User: The target is a putative pterin-4-alpha-carbinolamine dehydratase from Ulvibacterium: MEKLSERTITERLEKFERWQYKDGAIEANFTFKDFREAFSMMTHIAFECEAHNHHPDWTNVYNSLKIRLNTHDAGGVTEKDFQLAHSIEEIIL

The starting design is an antibody Fv: VH: QVHLEESGGGLVKPGGSLRLSCVASGFTFSNYWMSWIRQAPGKGLEWLSYIRAEGGYTSNADSMKGRFTISRDNARSSLYLQVHSLRVEDTAVYYCARIFVDDERNSRFFDHWGQGTLVTVSS VL: QSALTQPPSASGTPGQRVTISCSGSSSNGIFLNIHWYQQLPGTAPKLLIYSDDNRASGVPDRFSGSRSGTSASLAISGLRSEDEADYYCAAKDSFLRRDVFGTGTKVTVL

Predicted complex (target, then binder):
């Protein structure tokens, strides 16, 4: 899987308003009403990650979920990261 | 103000096809996701499909699989539903609805509806 | 596949409080942010409550919504004859990634 250029990443992110390019990854923050909603949503996202065989670096603190995506084998952001980001938005929105 | 007007319904034989249209006015159509929802006579509401504002992205109910296609023309402020291989159980009022996407609440809902267009599938 | 279940009917006399429940399936769907729609006889649905407890523009404060887990409720205080309608809850099923409507409740004003 080929690493995308910063220009390509920036252009793709115009269609992903909740995501930004930061420190070699695409990153989004989601806020839920409480921990139960955040964790329930993470559970559904986890099943999708297994289906993609691609997993985020993510942090949950109470009702806050930060999701970071990159492709270690490629040393940066690839199309796999955008495919998973898209599926994550389908689950959350 | 916000207005959605469906058209293209009518009487169709089983196996037939129709193209439903919804013309929008009173808002910037290209900023909103749009949806089709139907209601069979005497029955509840059934969500069919939505299409995102830019038009490149759709979501469809299982009941639509392979037979219904949602599309939009932002230049004409119009939403479409192409329906194929119609069955008697597809008889319903078909509603066009605008989706408000609330990013702060991770929520979407149908904030304005058209009057509906009736599709009757009968021999 | 997941459904939002509502009682098929509810009734009250003018001035009473009527409550309509909306229960999600305990299976794989998550029904966050419950919305409520009113459908007066012979008309299109109209948004009443969005995201659990927010009233849509122009909706009287005698309509209120709440949610706890996968269970939601619509309350109509001070029931009036014009409230006689069908009421539908709605949500997103995050597992199936689709919108789902409840089974509907017919409210009758006696």
């Amino acid at each position: 899987m080929e690493k995308l250029s910063e220009r390509t990443i920036t252009e793709r992110l115009e269609k992903f308003e909740r995501w930004q390019y930061k420190d070699g990854a695409i990153e989004a923050n989601f806020t839920f009403k409480d921990f139960r909603e955040a964790f329930s949503m993470m559970t559904h996202i986890a099943f999708e990650c297994e289906a993609h065989n691609h997993h985020p670096d993510w942090t949950n603190v109470y009702n806050s979920l930060k999701i970071r995506l990159n492709t270690h084998d490629a040393g940066g952001v690839t199309e796999k990261d955008f495919q998973l980001a898209h599926s994550i938005e389908e689950i959350i929105l | 103000q916000v207005h959605l007007e469906e058209s293209g319904g009518g009487l169709v034989k089983p196996g037939g096809s129709l193209r439903l249209s919804c013309v929008a006015s009173g808002f910037t159509f290209s900023n909103y996701w749009m949806s089709w929802i139907r209601q069979a006579p005497g029955k509840g509401l059934e969500w069919l499909s939505y299409i995102r504002a830019e038009g490149g992205y759709t979501s469809n109910a299982d009941s639509m699989k392979g037979r219904f296609t949602i599309s939009r023309d932002n230049a004409r402020s119009s939403l479409y539903l192409q329906v194929h291989s119609l069955r008697v159980e597809d008889t319903a009022v078909y509603y066009c609805a605008r989706i408000f996407v609330d990013d702060e609440r991770n929520s979407r809902f149908f904030d304005h509806w058209g009057q509906g267009t009736l599709v009757t599938v009968s021999s | 596949q997941s459904a939002l279940t509502q009682p098929p009917s509810a009734s009250g006399t003018p001035g009473q409080r009527v409550t309509i429940s909306c229960s999600g399936s305990s299976s794989n769907g998550i029904f966050l942010n419950i919305h409520w729609y009113q459908q007066l006889p012979g008309t299109a649905p109209k948004l009443l409550i969005y995201s659990d407890d927010n009233r849509a523009s122009g909706v009287p404060d005698r309509f209120s919504g709440s949610r706890s887990g996968t269970s939601a409720s619509l309350a109509i205080s001070g029931l009036r004859s014009e409230d006689e309608a069908d009421y539908y809850c709605a949500a997103k099923d995050s597992f199936l990634r689709r919108d789902v409507f409840g089974t509907g409740t017919k409210v009758t004003v006696l």

How does it sit?

Advisor: Its heavy-chain loops reach the target's Arg18, His86, Glu89 and terminal Leu93. The light-chain loops lie against the helix spanning Glu37 to Glu48 and the target's last few residues. Numbering is sequential along each chain. All structures and binding outcomes here are computed, not measured.

User: Heavy-chain Asn106 hydrogen-bonds to target Arg18 and the Thr31 backbone and touches Ile92; light-chain Ile30 rests on target Ser40 and His44. Assume we swap asparagine 106 to glutamate and isoleucine 30 to serine. Is binding predicted to drop?

Advisor: Yes, sharply, with no reliable pose. Charge near a backbone contact or lost hydrophobic bulk could be responsible.

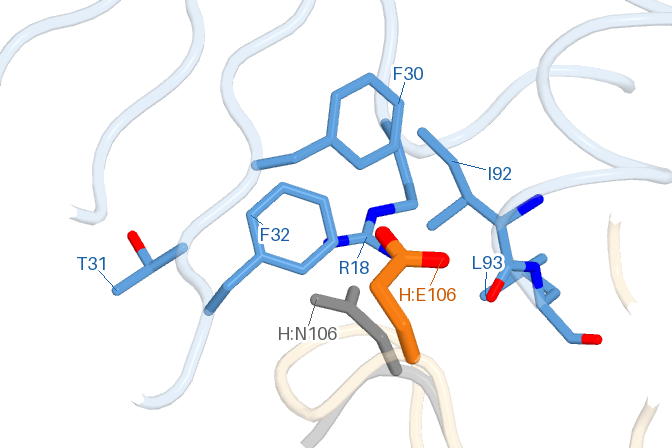
Heavy-chain asparagine 106 to glutamate, overlaid on the earlier pose near target Arg18, Thr31 and Ile92, with the old side chain gray, the new orange and target residues blue. Dashes in these pictures mark polar contacts in a single prediction; the discussion ignores those that don't recur across predictions.

User: Take heavy-chain aspartate 103 to proline, with light-chain asparagine 33 to aspartate, aspartate 52 to isoleucine and phenylalanine 95 to leucine. Asp103 sits near target Glu17 and bonds to Arg18 through backbone, Phe95 touches target His44, and the others lack steady contacts. Can this design out-bind the reference, our best so far?

Advisor: No, it is predicted to fall far short, without a settled placement. Proline may distort the loop, but no swap is isolated.

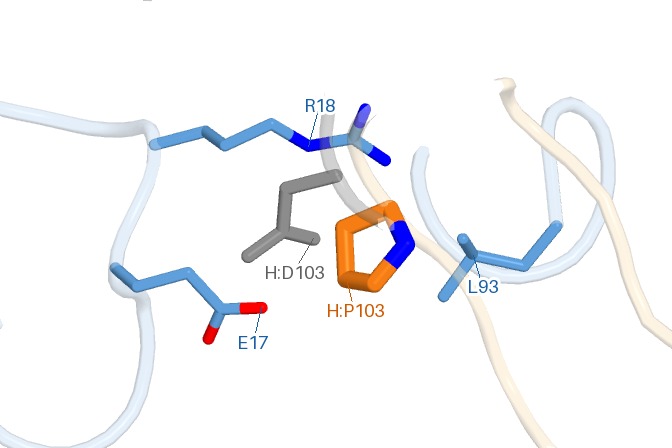
Heavy-chain aspartate 103 to proline, near target Glu17 and Arg18.

User: Heavy-chain Tyr57 lies on target His86; light-chain Arg97 forms salt bridges with target Glu48 and Glu90. Would tyrosine 57 to glutamate plus arginine 97 to tyrosine give a stronger or weaker candidate?

Advisor: Much weaker, it seems, and the predicted pose is uncertain. Removing positive charge and adding negative probably suits this acidic surface poorly.

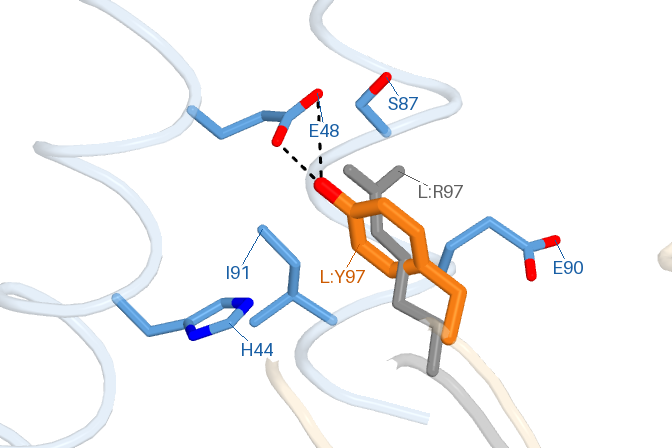
Light-chain arginine 97 to tyrosine, near target Glu48 and Glu90.

User: Light-chain Lys92 touches target Ile91, Ile92 and Leu93, hydrogen-bonding to their backbone. Would lysine 92 to tyrosine make the binder better?

Advisor: Probably not; it looks far worse, with no dependable predicted pose. Lysine's flexible, charged tip likely satisfies backbone oxygens in a way a rigid ring cannot.

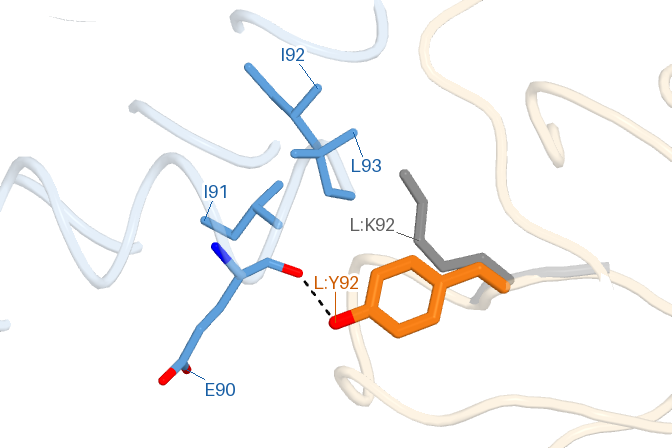
Light-chain lysine 92 to tyrosine, beside target Ile91, Ile92 and Leu93.

User: Light-chain Ser94 touches target Met41 and bonds to the Ile91 backbone, while Phe95 meets target His44. Assume serine 94 to tyrosine and phenylalanine 95 to serine. Is binding predicted to drop?

Advisor: Yes, it is. Tyr94 contacts target Met41, His44 and Ile91 but loses the hydrogen bond, and Ser95 makes no lasting contact. The relocated ring apparently cannot cover those losses.

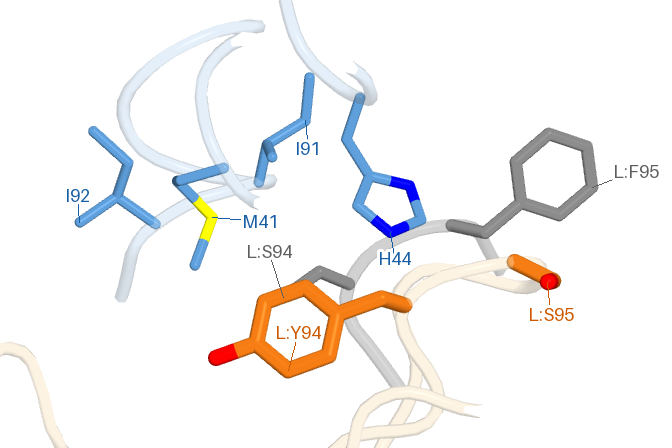
Light-chain serine 94 to tyrosine and phenylalanine 95 to serine, near target Met41, His44 and Ile91.

User: Heavy-chain Asn106 links target Arg18, Thr31 and Ile92. Can asparagine 106 to glutamine out-bind the reference?

Advisor: No, the prediction is about a tie. Gln106 keeps the Thr31 and Ile92 contacts, trading the Arg18 bond for packing against target Phe30 and Phe32. Either neutral amide seems to fit.

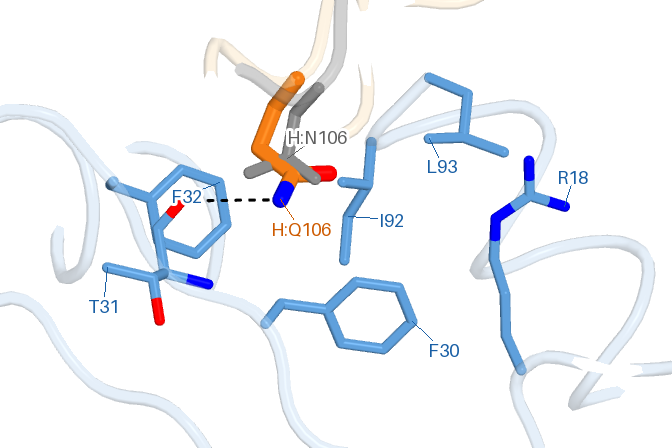
Heavy-chain asparagine 106 to glutamine, among target Arg18, Phe30, Thr31 and Phe32.

User: Heavy-chain Val101 has no steady contact; light-chain Arg97 pairs with target Glu48 and Glu90. Is valine 101 to isoleucine with arginine 97 to lysine a stronger or weaker candidate?

Advisor: Much stronger, by prediction, and it becomes the reference. Ile101 reaches target Leu93, Lys97 keeps both salt bridges, and heavy-chain Tyr50 now bonds to target Glu90. Extra packing with charge preserved may explain it, though the swaps share credit.

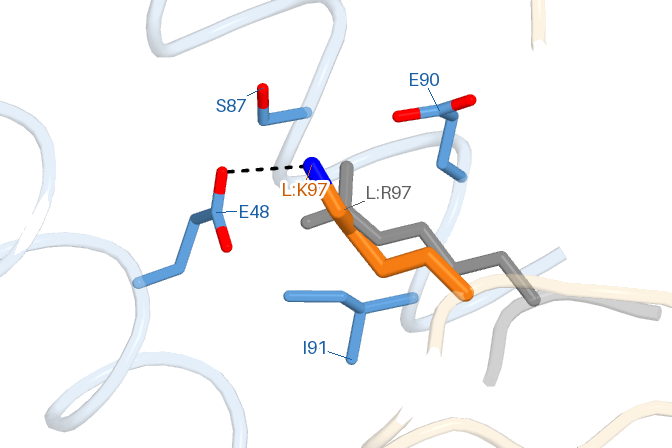
Light-chain arginine 97 to lysine, near target Glu48 and Glu90.

User: Consider heavy-chain tyrosine 50 to leucine, with light-chain leucine 32 to histidine, lysine 92 to leucine and serine 94 to lysine. The originals touch, respectively, target Glu90; Glu37 and Met41; Ile92 and Leu93; and His44 and Ile91. Would that improve the binder?

Advisor: Probably not; predicted binding is far worse, with no convincing pose. Losing Lys92 is again suspect, though the other swaps could contribute.

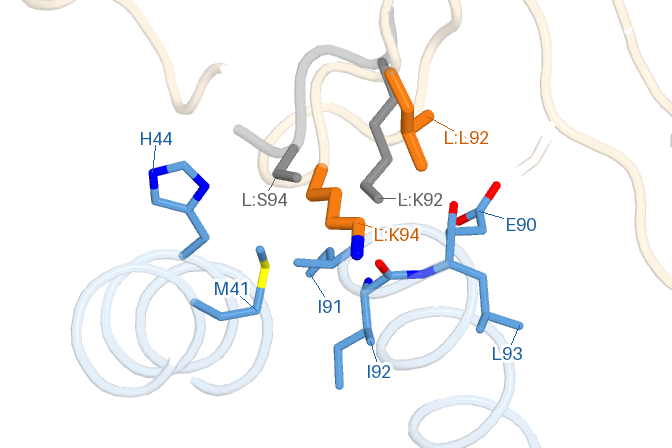
Light-chain serine 94 to lysine and lysine 92 to leucine, overlaid on the earlier pose near target His44, Ile91 and Leu93.

User: Heavy-chain Arg52 pairs with target Glu89, contacts Lys15, Phe16 and His86, and sits near like-charged Arg18. Assume arginine 52 to tyrosine. Is binding predicted to drop?

Advisor: No, it should stay roughly level, so the reference stands. Tyr52 bonds to the target's His86 backbone and lies against His86 and Glu90. Those contacts and reduced repulsion may offset the lost salt bridge.

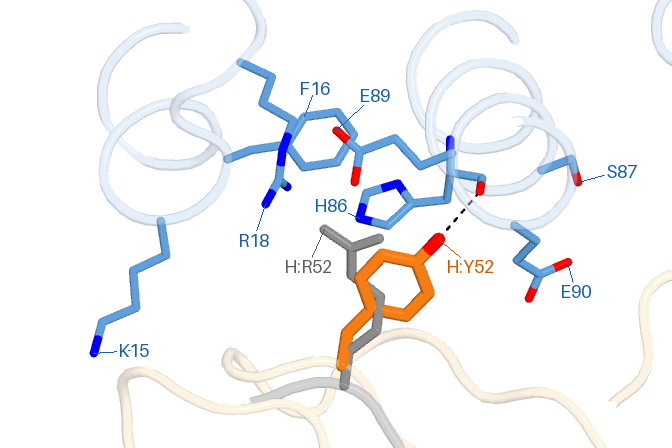
Heavy-chain arginine 52 to tyrosine, near target His86, Glu89 and Glu90.

User: Heavy-chain Arg108 touches target Leu93 and bonds to the Glu90 and Leu93 backbone. Can arginine 108 to leucine out-bind the reference?

Advisor: Yes, it is predicted to, and it takes over as reference. Leu108 keeps the Leu93 packing, and heavy-chain Trp33 joins in. A hydrophobic cradle for Leu93 seems worth more than the lost hydrogen bonds.

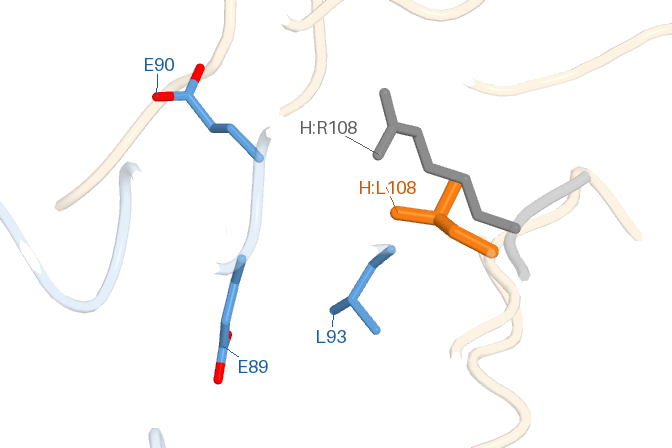
Heavy-chain arginine 108 to leucine, near target Glu90 and Leu93.

User: Heavy-chain Arg52 still contacts target Phe16, His86 and Glu89. Would arginine 52 to histidine be a stronger or weaker candidate?

Advisor: Far weaker, it seems, with no trustworthy predicted pose. Since tyrosine is tolerated, charge alone is an unlikely explanation; histidine may lack the reach.

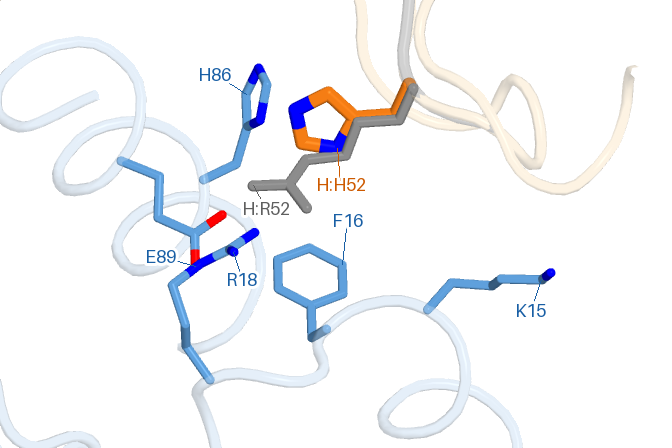
Heavy-chain arginine 52 to histidine, overlaid on the earlier pose near target Phe16, His86 and Glu89.

User: Heavy-chain Ser107 only grazes target Leu93. Would serine 107 to alanine make the binder better?

Advisor: Probably not; the prediction is worse. Ala107 brushes Leu93 just as lightly, so the contacts don't explain it.

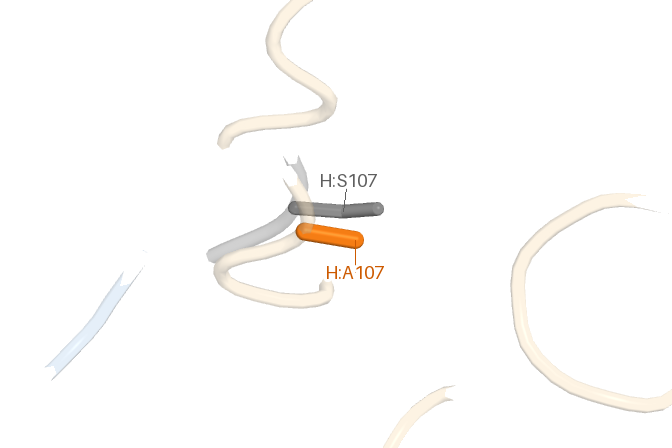
Heavy-chain serine 107 to alanine, with no target residue close enough to draw.

User: Assume heavy-chain arginine 52 to glutamine and serine 59 to leucine, plus light-chain glycine 29 to alanine and phenylalanine 95 to glutamate. Arg52 engages target Phe16, His86 and Glu89, Ser59 bonds to target Glu90, Gly29 skims target His44, and Phe95 rests on it. Is binding predicted to drop?

Advisor: Yes, steeply, and no clear pose emerges. Several polar partners and an aromatic contact go together, so blame cannot be assigned.

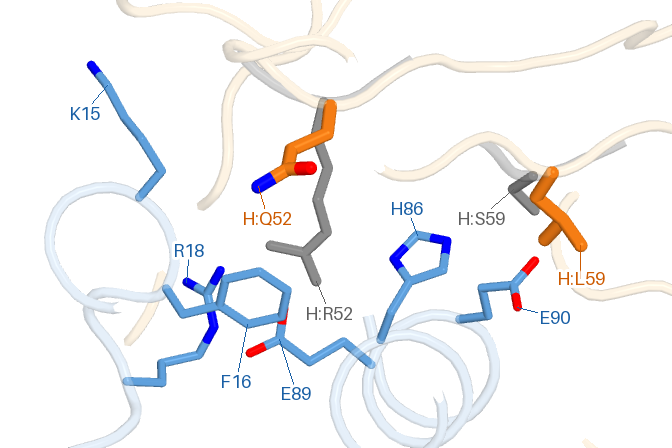
Heavy-chain arginine 52 to glutamine and serine 59 to leucine, overlaid on the earlier pose near target His86, Glu89 and Glu90.

User: Heavy-chain Trp33 sits against target Leu93. Can tryptophan 33 to arginine out-bind the reference?

Advisor: No, it is predicted to fall short. Arg33 gains a salt bridge with target Glu89 but leaves Leu93, suggesting that hydrophobic cover matters more here.

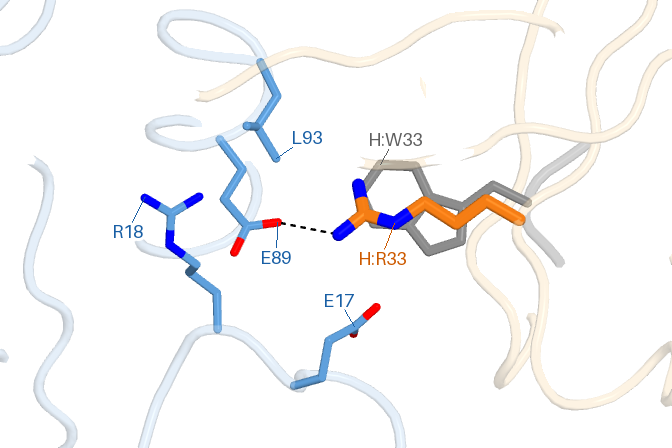
Heavy-chain tryptophan 33 to arginine, near target Glu89 and Leu93.

User: Take heavy-chain serine 30 to aspartate and aspartate 103 to tyrosine, with light-chain asparagine 28 to leucine and aspartate 52 to phenylalanine. Ser30 grazes target Lys15, Asp103 now pairs with target Arg18, Asn28 bonds through backbone to target His44, and Asp52 has no steady contact. Stronger or weaker?

Advisor: Stronger, the prediction suggests, making it the reference. Asp30 gains a backbone bond with Lys15, and Tyr103 lies against target Glu17 and Arg18, with a backbone bond to the latter. Leu28 keeps the His44 bond, while Phe52 stays uninvolved. Broader contact with the target's loop may help, but no single swap earns the credit.

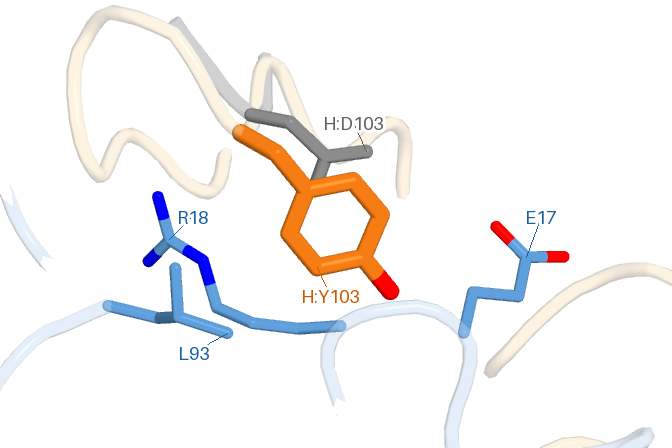
Heavy-chain aspartate 103 to tyrosine, beside target Glu17 and Arg18.

User: Which design is best overall?

Advisor: That one, which also carries heavy-chain Ile101 and Leu108 and light-chain Lys97. It is predicted to bind far better than the start, with a confidently modelled interface: VH: QVHLEESGGGLVKPGGSLRLSCVASGFTFDNYWMSWIRQAPGKGLEWLSYIRAEGGYTSNADSMKGRFTISRDNARSSLYLQVHSLRVEDTAVYYCARIFIDYERNSLFFDHWGQGTLVTVSS VL: QSALTQPPSASGTPGQRVTISCSGSSSLGIFLNIHWYQQLPGTAPKLLIYSFDNRASGVPDRFSGSRSGTSASLAISGLRSEDEADYYCAAKDSFLKRDVFGTGTKVTVL

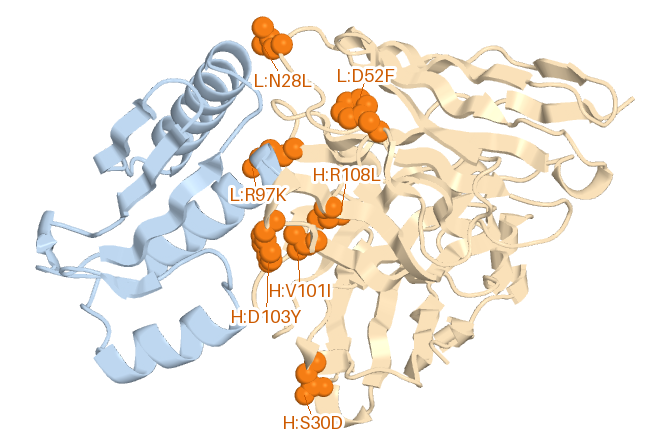
The final complex, with the target pale blue, the binder pale orange and side chains that differ from the start as orange spheres.

User: What does this target want from a binder?

Advisor: The predictions favor hydrophobic cover for target Leu93 from heavy-chain Trp33, Ile101 and Leu108, with light-chain Lys92 bonding to the nearby backbone. They favor positive charge at light-chain 97, facing target Glu48 and Glu90, and a long side chain, arginine or tyrosine, at heavy-chain 52 beside target His86. A neutral amide suits heavy-chain 106. Less certainly, since these change only in combinations, they favor aromatics at heavy-chain 57 and 103 and light-chain 95, and a small polar residue at light-chain 94.

They argue against replacing light-chain Lys92, shortening heavy-chain 52, trading Leu93 packing for a salt bridge, or assuming that a marginal contact like heavy-chain Ser107 is free to change.